# Fitting a minibinder to a hydrophobic helical surface

The surface this binder covers is mostly a helical stretch near the target's N-terminus, rich in leucine and proline and edged by a few polar residues. The target is an SGNH hydrolase-type esterase domain-containing protein from Gammaproteobacteria, and the 73-residue minibinder meets it mainly with helices 1 and 3.

Target sequence: MLHQLVLLLMAPVLLPQGIFIRKSTPRLKEAAGPRYGIEGQGKPLRLLLIGDSAAAGVGVEHQSQALSGQLISTLCDQFRIDWQLIAKTGVTTKEVWRKLSDHPKQDYDIVIVSLGVNDVTTQLSSSEWMKLQKRLVAQLRDCFSCQQIILTKIPPMHKFPALPNPLRWYLGSKAKAFNRKLERWVSTQSDCEIITIEHQLDPDQMASDGFHPGPEIYQHWGNAVALVIRARWL

Starting binder: MSELSRMMVRFYRSQLDRAKRKGLPPALARRAESLIDMAERTDSPAEQFALFPMSGGIIGLAFIDDDFDFDFD

Structure prediction before any mutation:
């Protein structure tokens, strides 16, 4: 799909739909609770989670129900986990890359990344988006000296209840194009792994805003990440 | 002019500037700009709804090679 041409032809429909959704959708808060800690017993691991609103736990009340809490509770009887969450609603890959340019060097074993939904809603091509992903991964390697980078696929936006067609189709199609390029590139990188929750994404389990995960989806996500970690570190 | 119409004009002018930087031929750029200018001047939403996609089609020629990908959904 030539997404830029589609946008240029359909902007009089797509842009008003986007504005309407932005104005009419409830703005849920990021989950409360700690964004760092040390938990568990066993092999020591240093974990960094980086992302946008989904990583910040929008859709649930507390971090214990969000990705960080679900992941740590799954791993804590096998590992002693020293973890930090850096997440902010609305951030793009470019904004995170810029922010990390000023970050002091710090050691982590594993970096988990959840970005891309906010990139899909921009005018980036999939090629431009992949250049940003490569820059981000290079920066994560340099800044954090990490041995494993776990990249989360952009969720299947064509399933989001909050989006009307044709906007749903357009954003879903663009997300799929981004994910195909990411998957191809990650397959060539020995320190990178990609995970998806698209098979576990039930629209009825999404948060009340129709955009963000509910607790069951966060649990599936945490389990998927934990599996990938156990496979490399045990 | 409505807030939506102003936003559409800004969007298409921004895209035309990008297209010029990517080498859109000057004759096509002038035609696309004329369509945007006509859309800005009209009070008719129906005319705007026709004029903006017409300009978008011309502008889009500059982006054909960036990210060609077939939709298989």
């Amino acid at each position: 799909m030539l997404h830029q041409l589609v946008l240029l032809l359909m902007a009089p429909v797509l842009l008003p739909q986007g504005i309407f959704i932005r104005k009419s959708t409830p703005r849920l808060k990021e989950a409360a609770g700690p964004r760092y800690g040390i938990e568990g017993q066993g092999k020591p691991l240093r974990l960094l989670l980086i992302g946008d609103s989904a990583a910040a736990g929008v859709g649930v009340e507390h971090q214990s129900q969000a990705l960080s809490g679900q992941l740590i509770s799954t791993l804590c009887d096998q590992f002693r986990i020293d973890w930090q969450l850096i997440a902010k609603t609305g951030v793009t890959t470019k904004e995170v890359w810029r922010k990390l340019s000023d970050h002091p060097k710090q050691d982590y074993d594993i970096v988990i990344v959840s970005l891309g939904v906010n990139d899909v809603t921009t005018q980036l091509s999939s090629s431009e988006w992949m250049k940003l992903q490569k820059r981000l991964v290079a920066q994560l390697r340099d800044c954090f000296s990490c041995q494993q980078i776990i990249l989360t696929k952009i969720p299947p936006m064509h399933k989001f209840p909050a989006l009307p067609n044709p906007l749903r189709w357009y954003l879903g199609s663009k997300a799929k194009a981004f994910n195909r390029k990411l998957e191809r590139w990650v397959s060539t990188q020995s320190d990178c792994e990609i995970i998806t929750i698209e098979h576990q994404l039930d629209p009825d389990q999404m948060a009340s805003d129709g955009f963000h995960p509910g607790p069951e989806i966060y649990q599936h996500w945490g389990n998927a990440v934990a599996l990938v970690i156990r496979a490399r570190w045990l | 002019m409505s807030e939506l119409s102003r936003m559409m004009v800004r969007f298409y002018r921004s895209q035309l500037d990008r297209a010029k930087r990517k080498g859109l031929p000057p004759a096509l750029a002038r035609r696309a700009e004329s369509l945007i200018d006509m859309a800005e001047r009209t009070d008719s939403p129906a005319e705007q709804f026709a004029l903006f996609p017409m300009s978008g089609g011309i502008i889009g020629l500059a982006f054909i090679d960036d990210d060609f990908d077939f939709d298989f959904d």

Each design makes one or more substitutions in the parent sequence, meaning the best sequence so far, and is compared with it. All structures and binding effects are predicted from computer models, not measured.

## Design 1: G60L

G60, in binder helix 3, only grazes target L5 and L8. How would you characterise the impact of G60L on the bound state?

Result: It is predicted to be greatly destabilised, and the parent sequence stays. No reliable binding arrangement emerges, perhaps because leucine needs more room than this site offers.

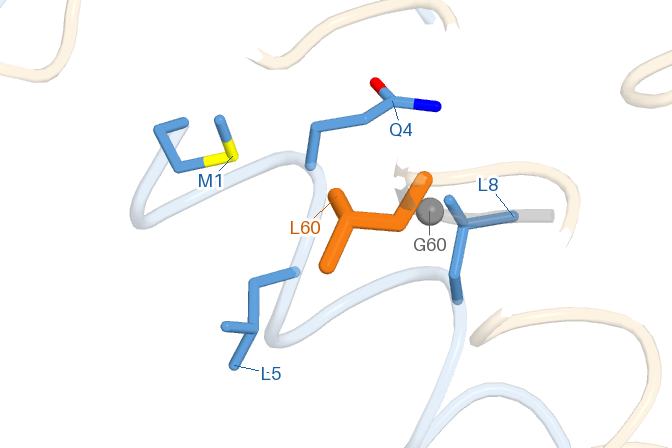
Binder G60L, with the old residue in gray, the new in orange, and target M1, Q4, L5 and L8 in blue. Each close-up shows one of several predicted models, with close polar atoms joined by dashes; only those that persist from model to model count as bonds in the text.

## Design 2: Y12I

Y12, in binder helix 1, hydrogen-bonds to the backbone of target L8 and rests against L8 and A11. What's the effect of Y12I on binding?

Result: Negative, by a large predicted margin, so Y12 stays. The binder can no longer be placed confidently. Isoleucine lacks both the ring and the hydroxyl, and either loss could matter.

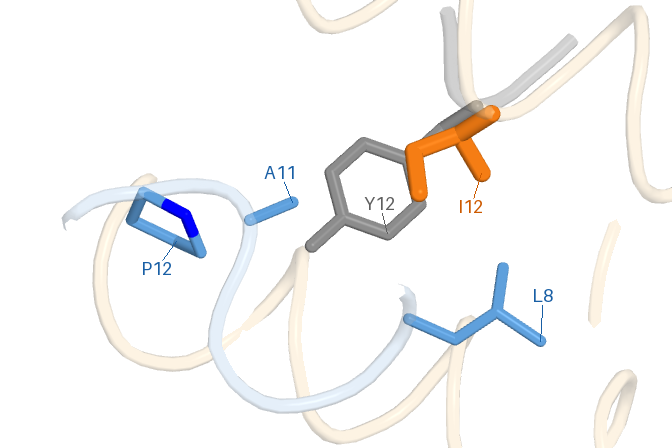
Binder Y12I beside target L8, A11 and P12.

## Design 3: L4W

L4, early in binder helix 1, lies against target P16. Does binding survive L4W intact?

Result: Yes, and it is predicted to improve, so L4W enters the parent sequence. W4 presses against target P12 and hydrogen-bonds to its backbone, while binder M7 replaces M8 in touching target P16. The indole probably helps by offering proline a flat face along with an NH donor. The gain comes despite binder D66 approaching the like-charged target E128.

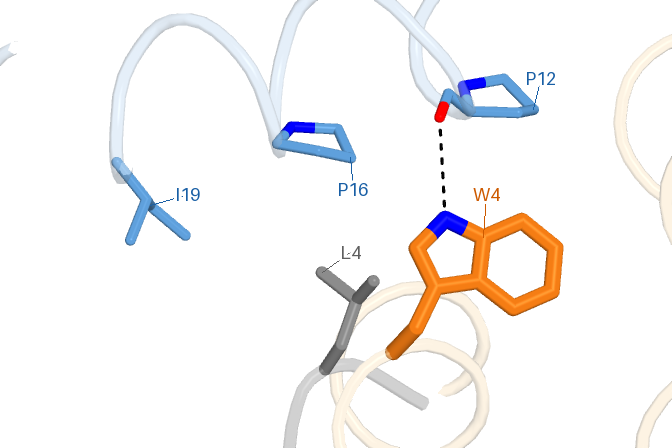
Binder L4W with target P12, P16 and I19.

## Design 4: R18Y and F52I

Binder R18, in helix 1, hydrogen-bonds to target Q123, while binder F52, in helix 3, brushes target P12. How do R18Y and F52I together affect the bound state?

Result: It is strongly destabilised in the prediction, and neither is kept. Y18 bonds to target E128 instead, and I52 has no lasting contact. Binder F11 also loses target L8, and binder P53 loses target P12. Looser packing may explain the drop, but neither substitution can be blamed alone.

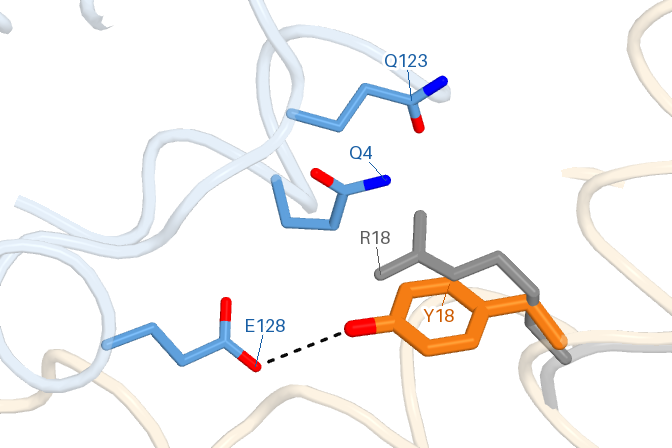
Binder R18Y with target Q4, Q123 and E128.

## Design 5: M8Y and F68N

Binder M8, in helix 1, nestles among target A11, P12 and L15, and binder loop residue F68 touches target M1. What do M8Y and F68N do to binding?

Result: Negative, with a large computed loss, so both are dropped. N68 loses steady contact. Y8 touches target P12, L15 and P16 and takes over the P12 backbone hydrogen bond, while binder W4 moves to target I19. The two rings may compete for one site, though F68N could also contribute.

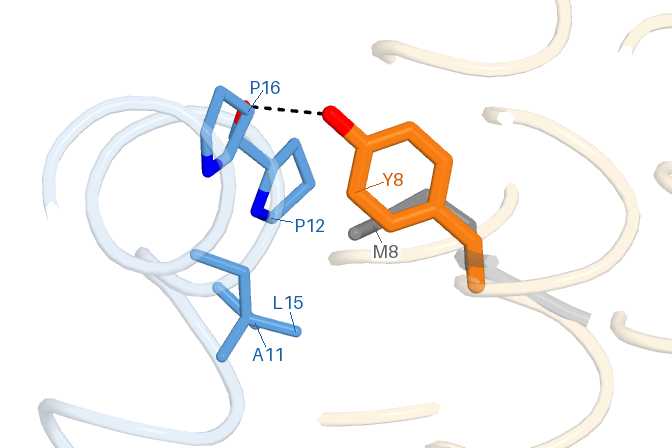
Binder M8Y among target A11, P12, L15 and P16.

## Design 6: F68Y

Here only the binder's loop residue F68, which leans on target M1, changes. Does binding survive F68Y intact?

Result: No, it is predicted to weaken, and F68 stays. Y68 makes no consistent contact, like N68 before it, suggesting that a wholly nonpolar side chain better suits the target's methionine.

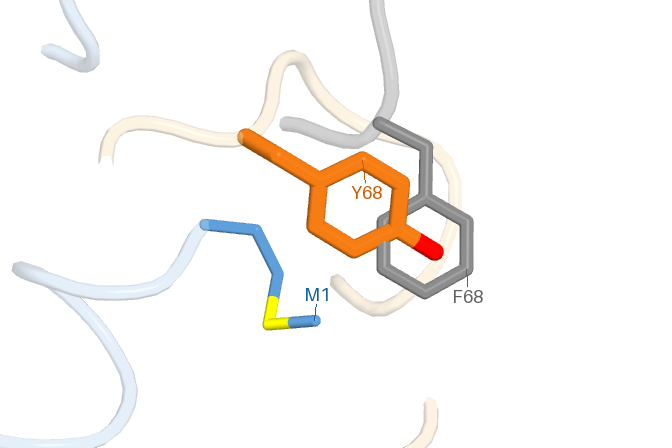
Binder F68Y with target M1.

## Design 7: I59N

I59, in binder helix 3, sits against target L8. How would you characterise the impact of I59N on the bound state?

Result: The modelled complex is destabilised, so I59 stays. N59 still touches L8, but burying an amide against leucine probably costs favourable interactions with water. New contacts from binder D67 to target S126, and from binder D69 to target A177 and R180, the last a salt bridge, do not compensate.

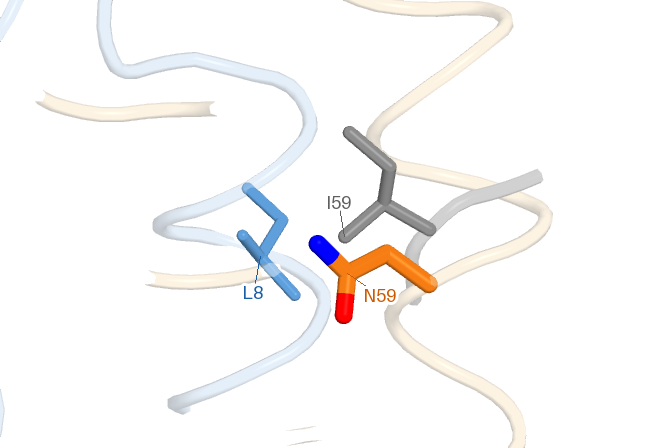
Binder I59N beside target L8.

## Design 8: Q15N

Q15, in binder helix 1, hydrogen-bonds to target Q4 and Q123 and touches target L8. What's the effect of Q15N on binding?

Result: Positive, according to the prediction, and Q15N is carried forward. N15 has the same partners, so the contacts alone do not explain the gain. A shorter amide might give up less flexibility on binding.

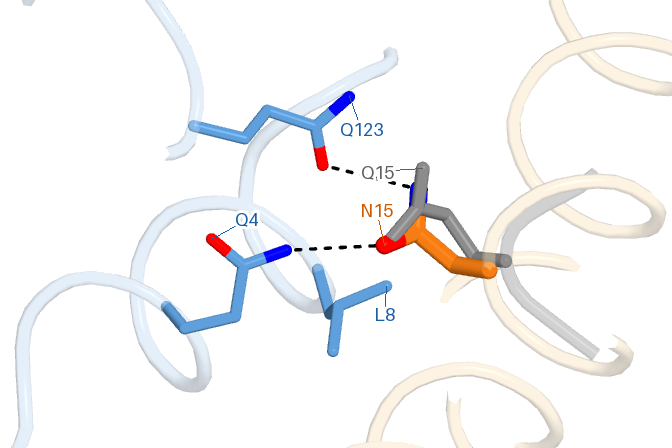
Binder Q15N with target Q4, L8 and Q123.

## Design 9: M7Y and F11Q

In binder helix 1, M7 covers target L15, P16 and I19, and F11 covers target L7, L8, A11 and L15. Does binding survive M7Y and F11Q intact?

Result: No, predicted binding weakens sharply, and both are discarded. No dependable placement is found. Glutamine may leave a hydrophobic patch poorly covered, or tyrosine may crowd its neighbours; this design cannot separate the two.

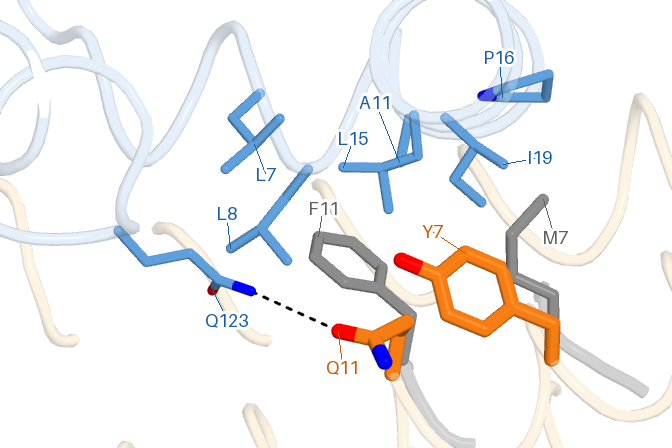
Binder M7Y and F11Q with target L7, L8, A11, L15, P16, I19 and Q123.

## Design 10: G60V

Binder G60 lies at the edge of contact with target L5 and L8. What does G60V do to the bound state?

Result: It is computed to be destabilised, so glycine stays. V60 reaches both leucines, but binder F63 loses its contact with target L8. Together with the larger loss for leucine, this suggests a tight spot where added bulk disturbs neighbouring packing.

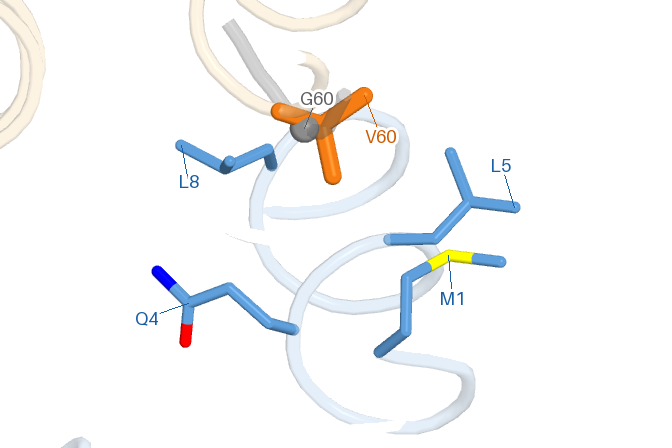
Binder G60V with target M1, Q4, L5 and L8.

## Design 11: Y12R

Binder Y12 lies across target L8 and A11 and bonds to the L8 backbone. What's the effect of Y12R on binding?

Result: Negative, and heavily so in the prediction; the parent sequence stands. No convincing complex forms in the model. Neither hydrogen-bonding arginine nor hydrophobic isoleucine replaces tyrosine, so the site probably favours its combination of flat ring and well-placed hydroxyl.

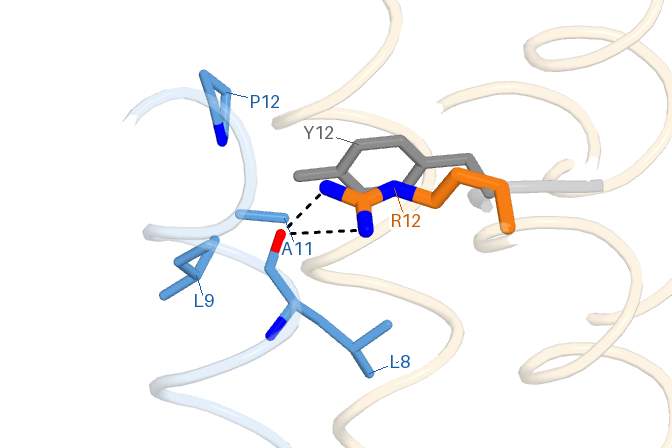
Binder Y12R with target L8, L9, A11 and P12.

## Design 12: Y12R and G57R

Binder Y12 holds target L8 and A11, while G57, in binder helix 3, skims target L5 and L9. Does binding survive Y12R and G57R intact?

Result: No, it is expected to weaken greatly, and neither is kept. The binder's position is again uncertain. Because Y12R alone is so damaging, this says little about G57R.

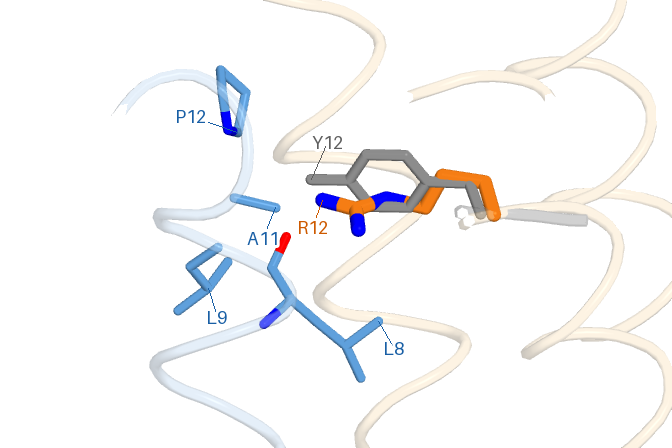
Binder Y12R, with the variant overlaid on the earlier design's pose, beside target L8, L9, A11 and P12.

## Design 13: E47K and I64L

Neither E47 nor I64, both in binder helix 3, consistently touches the target in the parent sequence. How would you characterise the impact of E47K and I64L on the bound state?

Result: It is predicted to be stabilised, and both join the parent sequence. L64 settles against target L2, while K47 has no steady partner on the target. Leucine's different branching may improve the fit, but an effect of the charge reversal cannot be excluded.

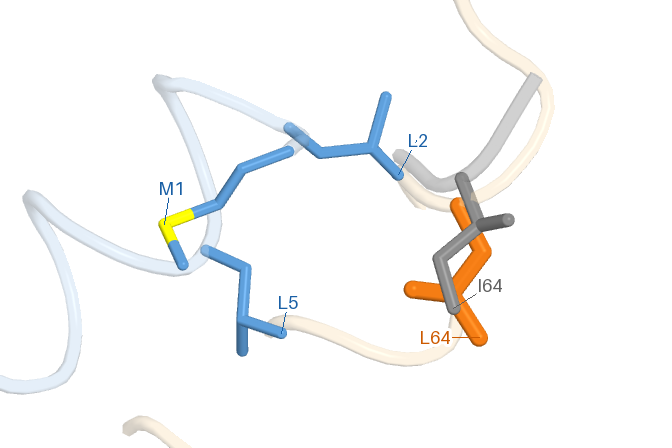
Binder I64L with target M1, L2 and L5.

## Design 14: D66E

Binder loop residue D66 hydrogen-bonds through its backbone to target S127. What's the effect of D66E on binding?

Result: Neutral, with predicted binding about the same, so D66 stays. E66 keeps the charge but has no persistent contact, which suggests that this hydrogen bond contributes little.

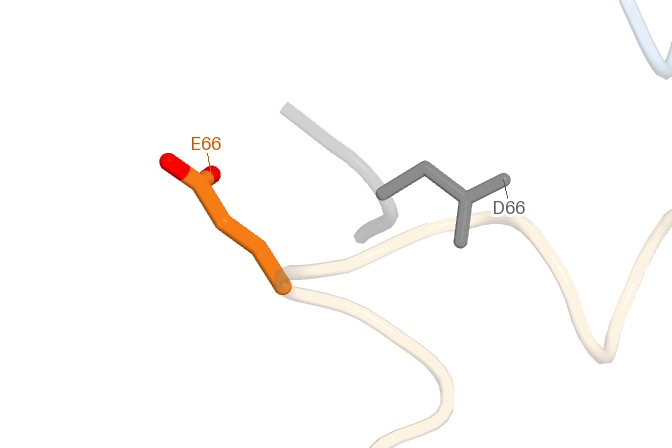
Binder D66E, with the old binder overlaid on the new pose and no target residue near enough to draw.

## Design 15: D43N

D43 sits in a binder loop without any regular contact with the target. Does binding survive D43N intact?

Result: Yes, essentially intact in the prediction, and the parent sequence is retained. N43 also finds no target partner, consistent with this charge mattering little. Binder W4 loses a contact with target P16 at no evident cost.

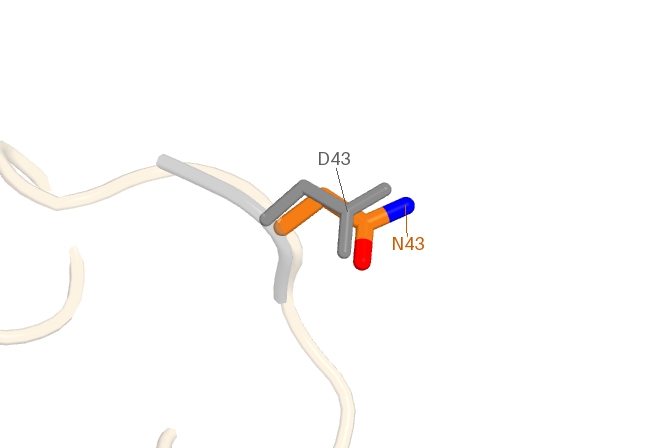
Binder D43N, with no target residue close enough to show.

## Design 16: F63Q

F63, in binder helix 3, rests on target Q4 and L8. How does F63Q affect the bound state?

Result: The modelled complex is destabilised, so F63 stays. Q63 only grazes Q4 and leaves L8, and a new contact between binder F72 and target L2 does not make up for it. A flexible amide probably covers this surface less well than a ring.

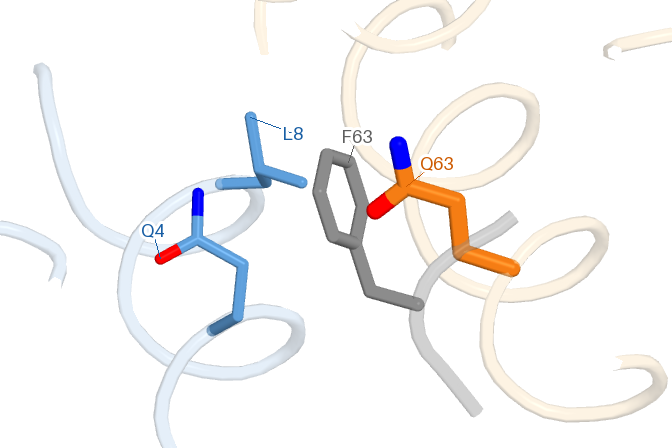
Binder F63Q with target Q4 and L8.

## What this target wants

Design 13 is the best overall, carrying L4W, Q15N, E47K and I64L. It is predicted to bind far better than the starting binder, with a confidently modelled interface.

Final binder: MSEWSRMMVRFYRSNLDRAKRKGLPPALARRAESLIDMAERTDSPAKQFALFPMSGGIIGLAFLDDDFDFDFD

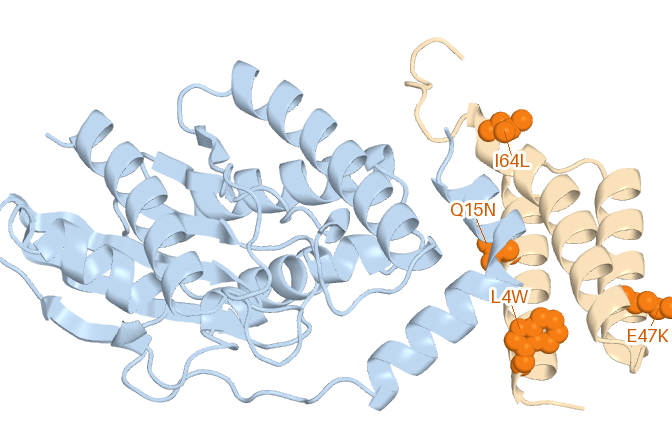
The whole final complex, with the target in pale blue, the binder in pale orange and side chains that differ from the start as orange spheres.

The predictions favour hydrophobic cover along the target's N-terminal surface, especially around L8 and P12. Binder helix 1 supplies W4, M7, M8, F11 and Y12, with the tryptophan and tyrosine each pairing ring contact with a hydrogen bond to the target backbone. In binder helix 3, nonpolar I59 and aromatic F63 cover target L8, F49 and P53 meet target P12, and L64 reaches target L2. At the polar edge, a short amide at binder position 15 is favoured for bridging target Q4 and Q123, and binder R18 also bonds to Q123.

In the binder, the predictions argue against added bulk at G60, isoleucine or arginine at position 12, and more polar side chains at 59, 63 or 68. Keeping M7, M8, F11, R18 and F52 is prudent too, although the evidence for each comes only from paired substitutions.